# Tuning a minibinder against a universal stress protein

The target was a universal stress protein from Cellvibrionales.

Target sequence: MAVYKKILTAVDISSETEQVLEKASDIAEQNSAQIVILHVAETPISPYSQWSDYVVPISEMQLQEALFAQLSELVESVGLSKSLIKIVFGRPIDIIVDQADQNNTDLIVMGTHGRHGLKRLLGSTANGVLHHTNCDVLAVRVREIINQ

Starting minibinder: HEIDEERIAARRVPVTLPLPNGSTLDVVITLRNGVVFPVEDDPDRRTVIKIVEVADPDDPDISYTFVVVVDLRRDADGNLVILAIGIFLMRSQ

Co-folded model of the target and the binder:
């Protein structure tokens, strides 16, 4: 019987994140496992300034703080501590696989239907992680909200 | 003087979100749950950063995540005036 001791939960910031966190929390509780909540952020592109020629600059630190604040609300809504959150900038597949290896992760939990819709069973990130990781992967099937 | 945090959170901000397909989406957001940063050497200015997710109006299976950055100033009457709005598309998994 497989016993998971170290779980890495890879999440984006979307309406589906709560479902992924709920599943990961349940599994962590059932296994008395350590859990880390990882968000991989990419540098924003195509800045647009509304109402002025001035583009409001943001730093990576400011963006990280804003991401952390929003993730904290989601994480705490499912009963997990915001101290479990880790935000890393880079390519999602590379960072998820590297973080799992560095932490001796034995289960990666992530969603399947992020921004690619129902036409694909697995998003490109989940598919890439499956092909490159040495540990078990749980792809949480999430349901899109049909009305807003 | 400290700017009233609840007045910042309640501030309604009309934004025009440029979608990747070249169209736009007009929404009105509040700054509730945005993160408020001071501006160096200006106690009446704030920068507010909020993460906004919107669905594609023509395909509910597609969503977009934007970083909305709002530059605010308190005027002499105590009103919060929007000086600039920066909008960034965030590409994540």
């Amino acid at each position: 019987m497989a016993v998971y001791k170290k779980i890495l939960t890879a999440v984006d910031i979307s309406s589906e994140t709560e479902q992924v966190l709920e599943k990961a929390s349940d599994i962590a509780e059932q296994n008395s496992a350590q859990i880390v909540i990882l968000h991989v952020a990419e540098t924003p592109i195509s800045p647009y300034s509304q109402w002025s020629d001035y583009v409001v600059p943001i730093s990576e630190m400011q963006l990280q703080e804003a991401l952390f604040a929003q993730l904290s609300e989601l994480v705490e809504s499912v009963g997990l501590s915001k101290s479990l959150i880790k935000i890393v900038f880079g390519r999602p597949i590379d960072i998820i696989v590297d973080q799992a290896d560095q932490n001796n992760t034995d289960l990666i939990v992530m969603g399947t239907h992020g921004r690619h819709g129902l036409k694909r069973l697995l998003g490109s990130t989940a598919n890439g992680v499956l092909h490159h990781t040495n540990c078990d992967v749980l792809a949480v099937r999430v349901r899109e909200i049909i009305n807003q | 003087h400290e700017i009233d945090e609840e007045r910042i959170a309640a501030r309604r901000v009309p934004v025009t979100l440029p979608l990747p397909n070249g169209s736009t989406l007009d929404v009105v957001i509040t700054l509730r749950n945005g993160v408020v940063f001071p501006v160096e050497d200006d106690p009446d200015r704030r920068t507010v950063i909020k993460i906004v997710e919107v669905a594609d109006p023509d395909d509910p299976d597609i969503s977009y995540t934007f970083v909305v950055v709002v530059d605010l100033r308190r005027d002499a009457d105590g009103n919060l005036v929007i000086l600039a709005i920066g909008i960034f598309l965030m590409r994540s998994q």

Every structure and binding effect described here was inferred by computation, not observed in an experiment.

## The central strands and their neighbours

The first candidate changed I to E at position 49 and S to H at position 92. On the binder's fourth strand, I49 had rested against target I58, Q62 and A66, while loop residue S92 only grazed the target. The modelled interface deteriorated severely, leaving no reliable binding mode. A charge in a largely greasy site was a plausible cause, though the edits were not separated.

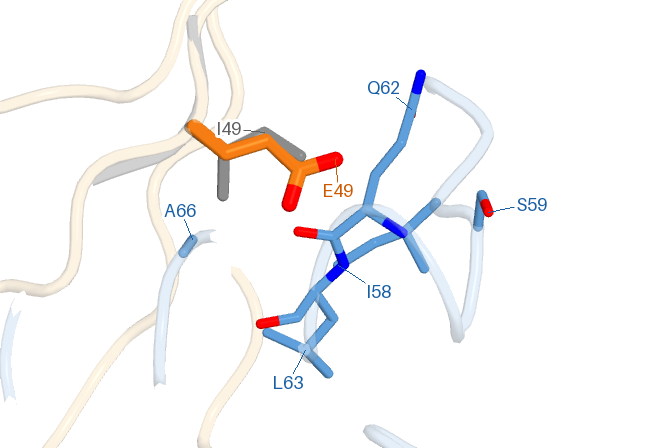
I to E at position 49, with the old side chain gray, the new one orange, and target residues including I58, Q62 and A66 blue. In every panel, a dashed line is a polar contact in that particular model; the text counts only contacts that most of the models share.

The next candidate paired I to L at position 49 with I to R at position 51, where the isoleucine had touched target L67 and Q70. It was expected to be a far weaker binder and could not be placed with confidence. Leucine preserves hydrophobic character, so the long, charged arginine was the likelier problem.

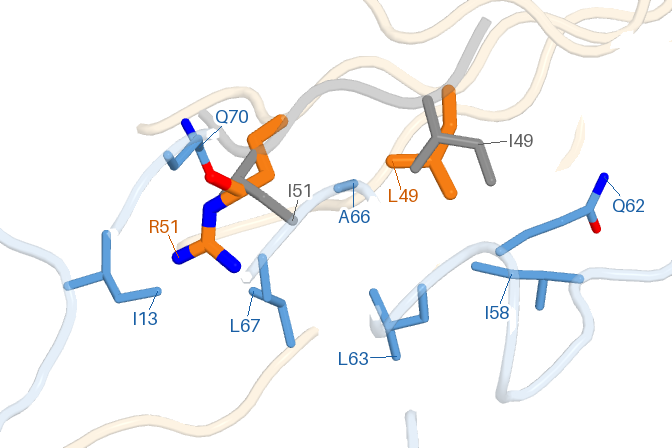
I to L at position 49 and I to R at position 51, near target I58, A66, L67 and Q70.

Three edits followed: P to G at position 14, F to M at position 37 and V to M at position 67. Binder P14 had made a backbone hydrogen bond to target Q50, F37 had met target Q62 and E65, and V67 had touched target L63. The modelled interface deteriorated sharply, again without a dependable arrangement. The more flexible replacements may have loosened the binder's strands.

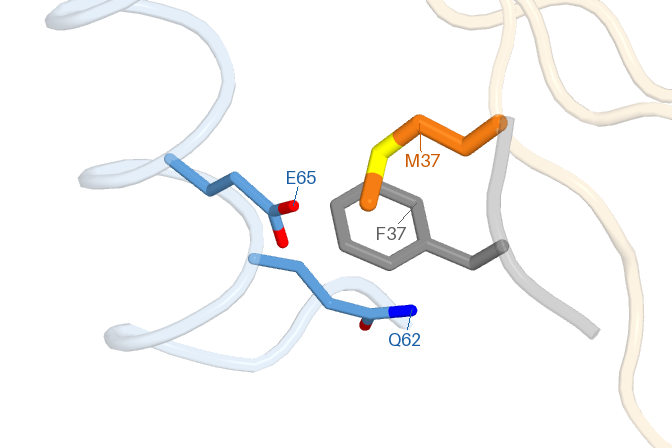
F to M at position 37, beside target Q62 and E65.

Another candidate changed E to D at position 53 and A to V at position 84. Binder E53 had touched target S14 and hydrogen-bonded to the S15 backbone, while A84 lay against target Y54. Weaker binding was expected. In a shifted pose, the shorter aspartate kept S14 but lost the hydrogen bond, and V84 found no lasting partner. Either loss could have mattered.

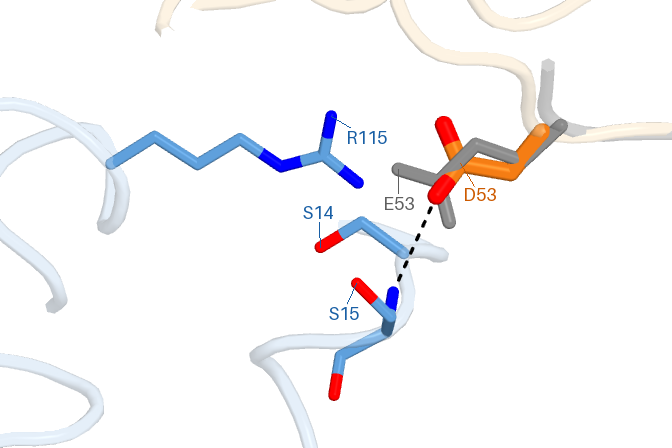
E to D at position 53, with target S14, S15 and R115.

Next came F to I at position 37, E to T at position 53 and R to F at position 91. The old residues had contacted target Q62 and E65, S14 and S15, and E42, respectively. The modelled interface deteriorated. Binder I37 kept only Q62, T53 bonded to the target I13 backbone, and F91 moved onto target I45. Shorter reach and the loss of a positive charge beside E42 may have outweighed the new contacts.

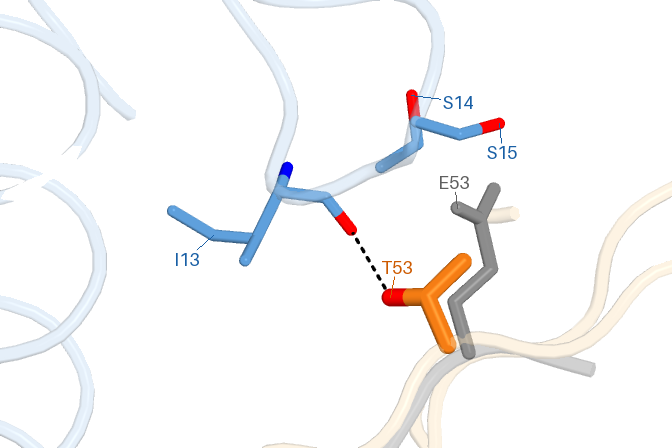
E to T at position 53, with target I13, S14 and S15.

Changing I to Q at position 51 and R to H at position 91 replaced the partners of target L67, Q70 and E42. This candidate was expected to bind much more weakly. Binder Q51 turned to target I13, hydrogen-bonding to its backbone, and H91 hardly reached E42. The new bond apparently could not compensate for what was lost.

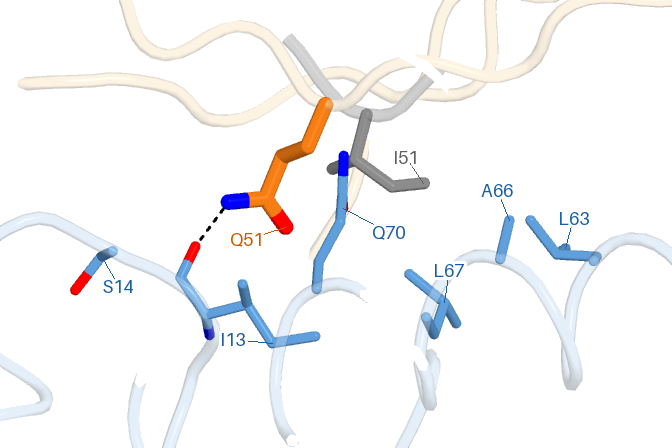
I to Q at position 51, among target I13, L67 and Q70.

## The sixth strand and the binder's loops

With the starting design still the parent sequence, a candidate changed N to K at position 33 and I to V at position 85. Binder N33 had only brushed target E73, while I85 touched target Q50 and W51 and paired with the Q50 backbone. The modelled interface improved, and both edits were kept. K33 formed a salt bridge with E73, and V85 retained the backbone bond and the W51 contact. The charge pair offered a plausible explanation, but neither edit was tested alone.

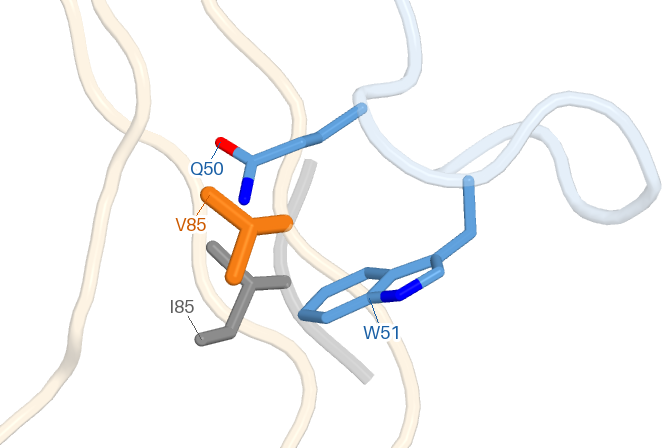
I to V at position 85, beside target Q50 and W51.

The following candidate changed I to V at position 8, I to P at position 87 and F to Y at position 88. Binder I8, in a helix, had no persistent target contact; I87 had paired with the target Y48 backbone, and F88 had touched target P47. It was expected to be a stronger binder and became the parent sequence. P87 lay against target Q50, and Y88 stayed on P47. Proline cannot donate a backbone hydrogen bond, and some contacts elsewhere vanished, so the contacts did not explain the gain.

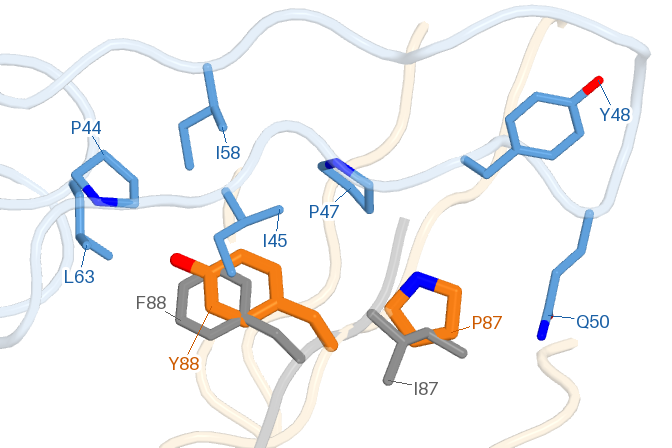
F to Y at position 88 and I to P at position 87, near target P47, Y48 and Q50.

Then came P to V at position 14 and I to T at position 62. In this parent sequence, P14 leaned on target W51 and loop residue I62 skimmed target H116. The modelled interface deteriorated. V14 held no stable contact, T62 grazed target R115, and the binder shifted, losing the hydrogen bond from its E53 to target S15. Proline's rigid ring may have helped position the first strand.

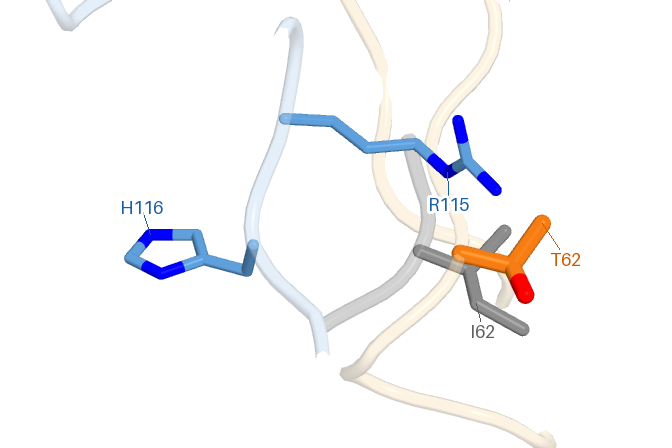
I to T at position 62, near target R115 and H116, with the old binder laid onto the new pose.

I to T at position 62 was tried again, now with K to R at position 33, the partner of target E73. Predicted binding was essentially unchanged, and the parent sequence stayed. Arginine preserved the salt bridge, suggesting that either positive side chain could serve. The apparent tolerance of T62 also pointed to position 14 as the previous candidate's problem.

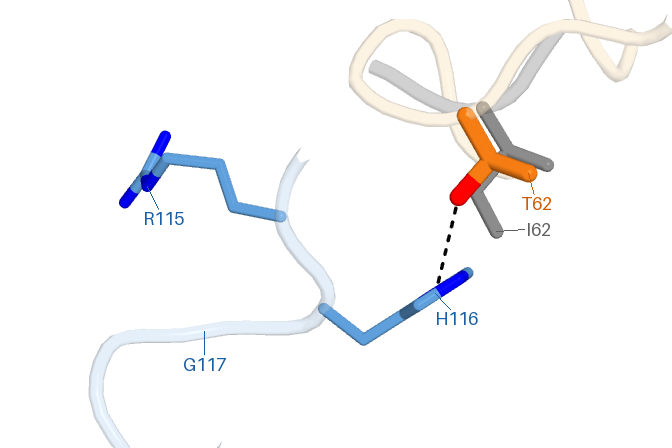
I to T at position 62, with target R115, H116 and G117.

## The sheet facing the target's helix and long loop

The next candidate combined F to I at position 37, I to T at position 51 and Y to F at position 64. Binder F37 had touched target Q62 and E65, I51 had met target L67 and Q70, and Y64 had no regular partner. A far weaker binder was expected, and no trustworthy placement emerged. Polarity at position 51 was again a suspect, as was removing the aromatic ring at 37.

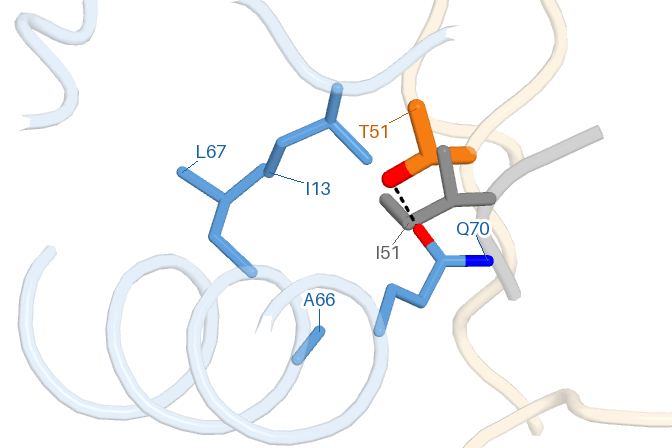
I to T at position 51, among target I13, A66, L67 and Q70.

Another candidate changed I to V at position 49 and D to E at position 71. Binder I49 had contacted target I58, Q62 and A66, and D71 had hydrogen-bonded to target Y54. The modelled interface improved, and both edits were carried forward. V49 retained I58 and A66, E71 lay across target Y54 and V56, and binder Q93 gained contacts with target H39 and V40. Valine kept the site hydrophobic while glutamate added reach, and either may have helped.

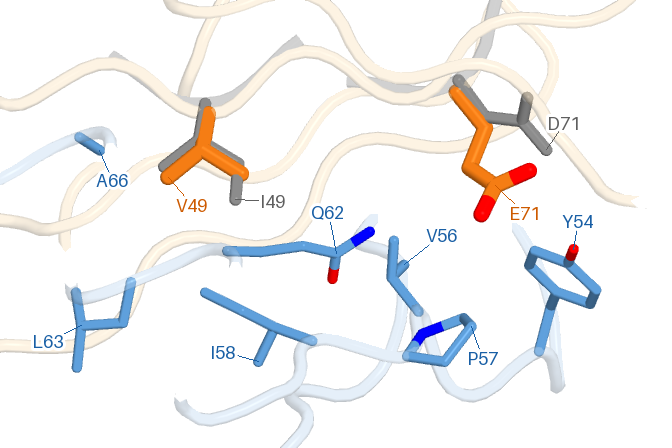
I to V at position 49 and D to E at position 71, with target Y54, V56, I58 and A66.

S to A at position 63 was then paired with V to T at position 85. Binder S63 had lightly touched target S15, while V85 sat against target W51 and made backbone hydrogen bonds to S49 and Q50. This candidate was expected to be a weaker binder. The pose moved, A63 met target R115, and T85 lost its hold. Threonine resembles valine in shape, so its hydroxyl may have been unwelcome beside the tryptophan.

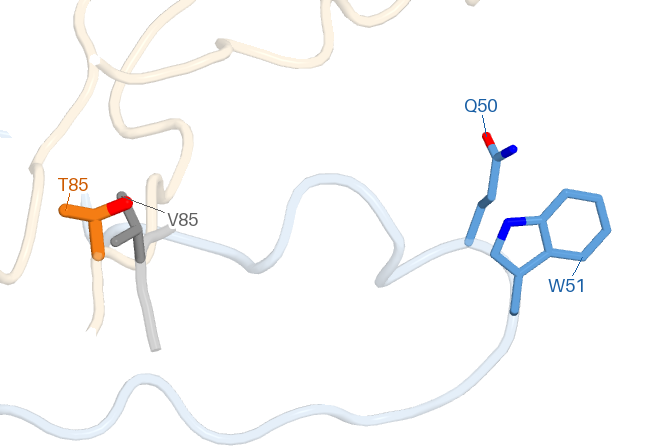
V to T at position 85, beside target Q50 and W51.

A further candidate changed I to V at position 51 and S to H at position 92. Binder I51 had touched target A66, L67 and Q70, and S92 had grazed target D12. The modelled interface held about level, and neither edit was adopted. V51 kept A66 and Q70, while H92 had no consistent contact. Since valine gave up L67 without evident cost, nonpolar character at 51 seemed to matter more than that particular contact.

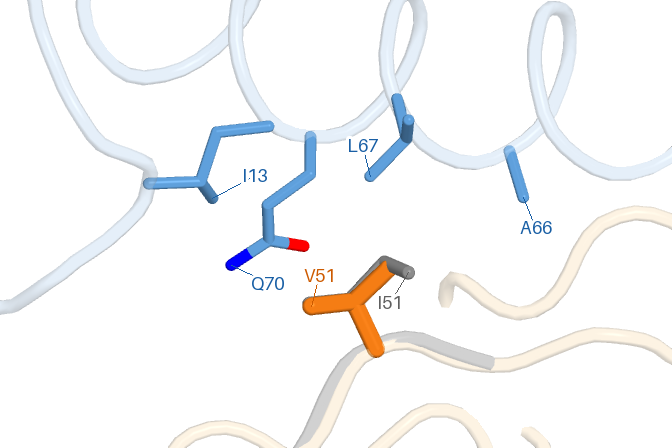
I to V at position 51, near target A66, L67 and Q70.

Next were E to P at position 40, A to G at position 84 and G to S at position 86. Binder E40 had no sustained target contact, A84 rested on target Y54, and G86 skimmed target P47, Y48 and V56. The modelled interface deteriorated. S86 hydrogen-bonded to the V56 backbone, but G84 scarcely reached Y54, and the shifted binder lost contacts with target Q50 and W51. Removing a methyl group at 84 or adding bulk at 86 may have unseated the strand.

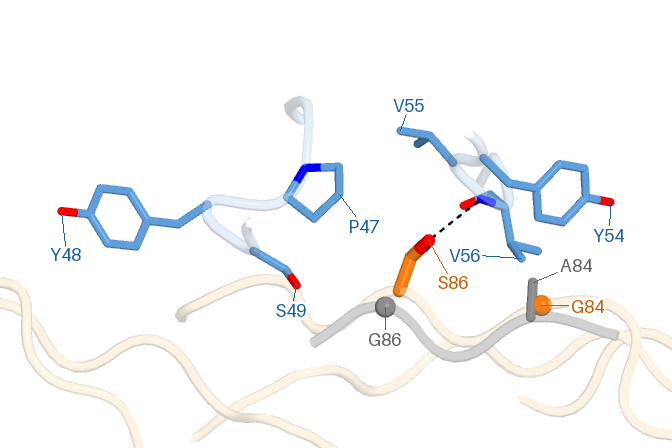
G to S at position 86 and A to G at position 84, with target P47, Y48, Y54 and V56.

## The whole interface

The best design was the candidate that introduced V49 and E71, having inherited V8, K33, V85, P87 and Y88. It was expected to be a far stronger binder than the start, and its interface was modelled with confidence.

Final sequence: HEIDEERVAARRVPVTLPLPNGSTLDVVITLRKGVVFPVEDDPDRRTVVKIVEVADPDDPDISYTFVVVVELRRDADGNLVILAVGPYLMRSQ

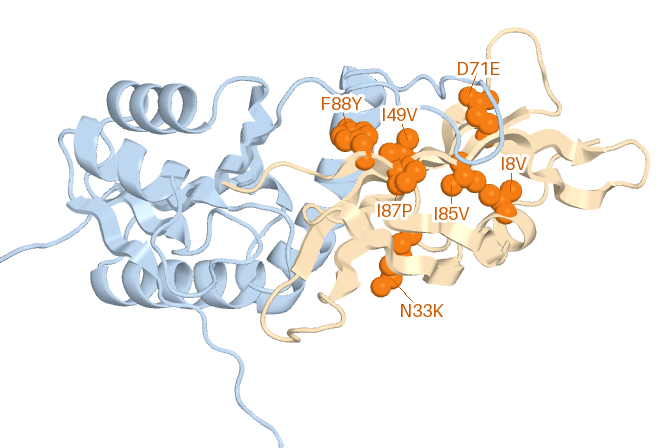
The final complex, with the target pale blue, the binder pale orange and side chains that differ from the start as orange spheres.

The predictions favored compact, nonpolar side chains at binder positions 49 and 51, facing target I58 and the helix around A66. Along the target's long loop, they favored alanine at 84 against Y54, valine at 85 against W51 with its backbone paired to Q50, and an aromatic ring at 88 on P47. Proline at 87 and glutamate at 71 belonged to successful combinations, though their separate contributions remained unknown.

Around that core, the preferred designs placed a positive residue at 33 beside target E73, glutamate at 53 reaching target S15, and arginine at 91 beside target E42. They also retained binder P14 and F37.

Because the edits came in groups, the warnings are inferences too. The predictions argued against polar or charged residues at 49, 51 and 85, shorter side chains at 53, and replacing the alanine at 84. A new hydrogen bond was no guarantee of stronger predicted binding when established contacts were lost along the way.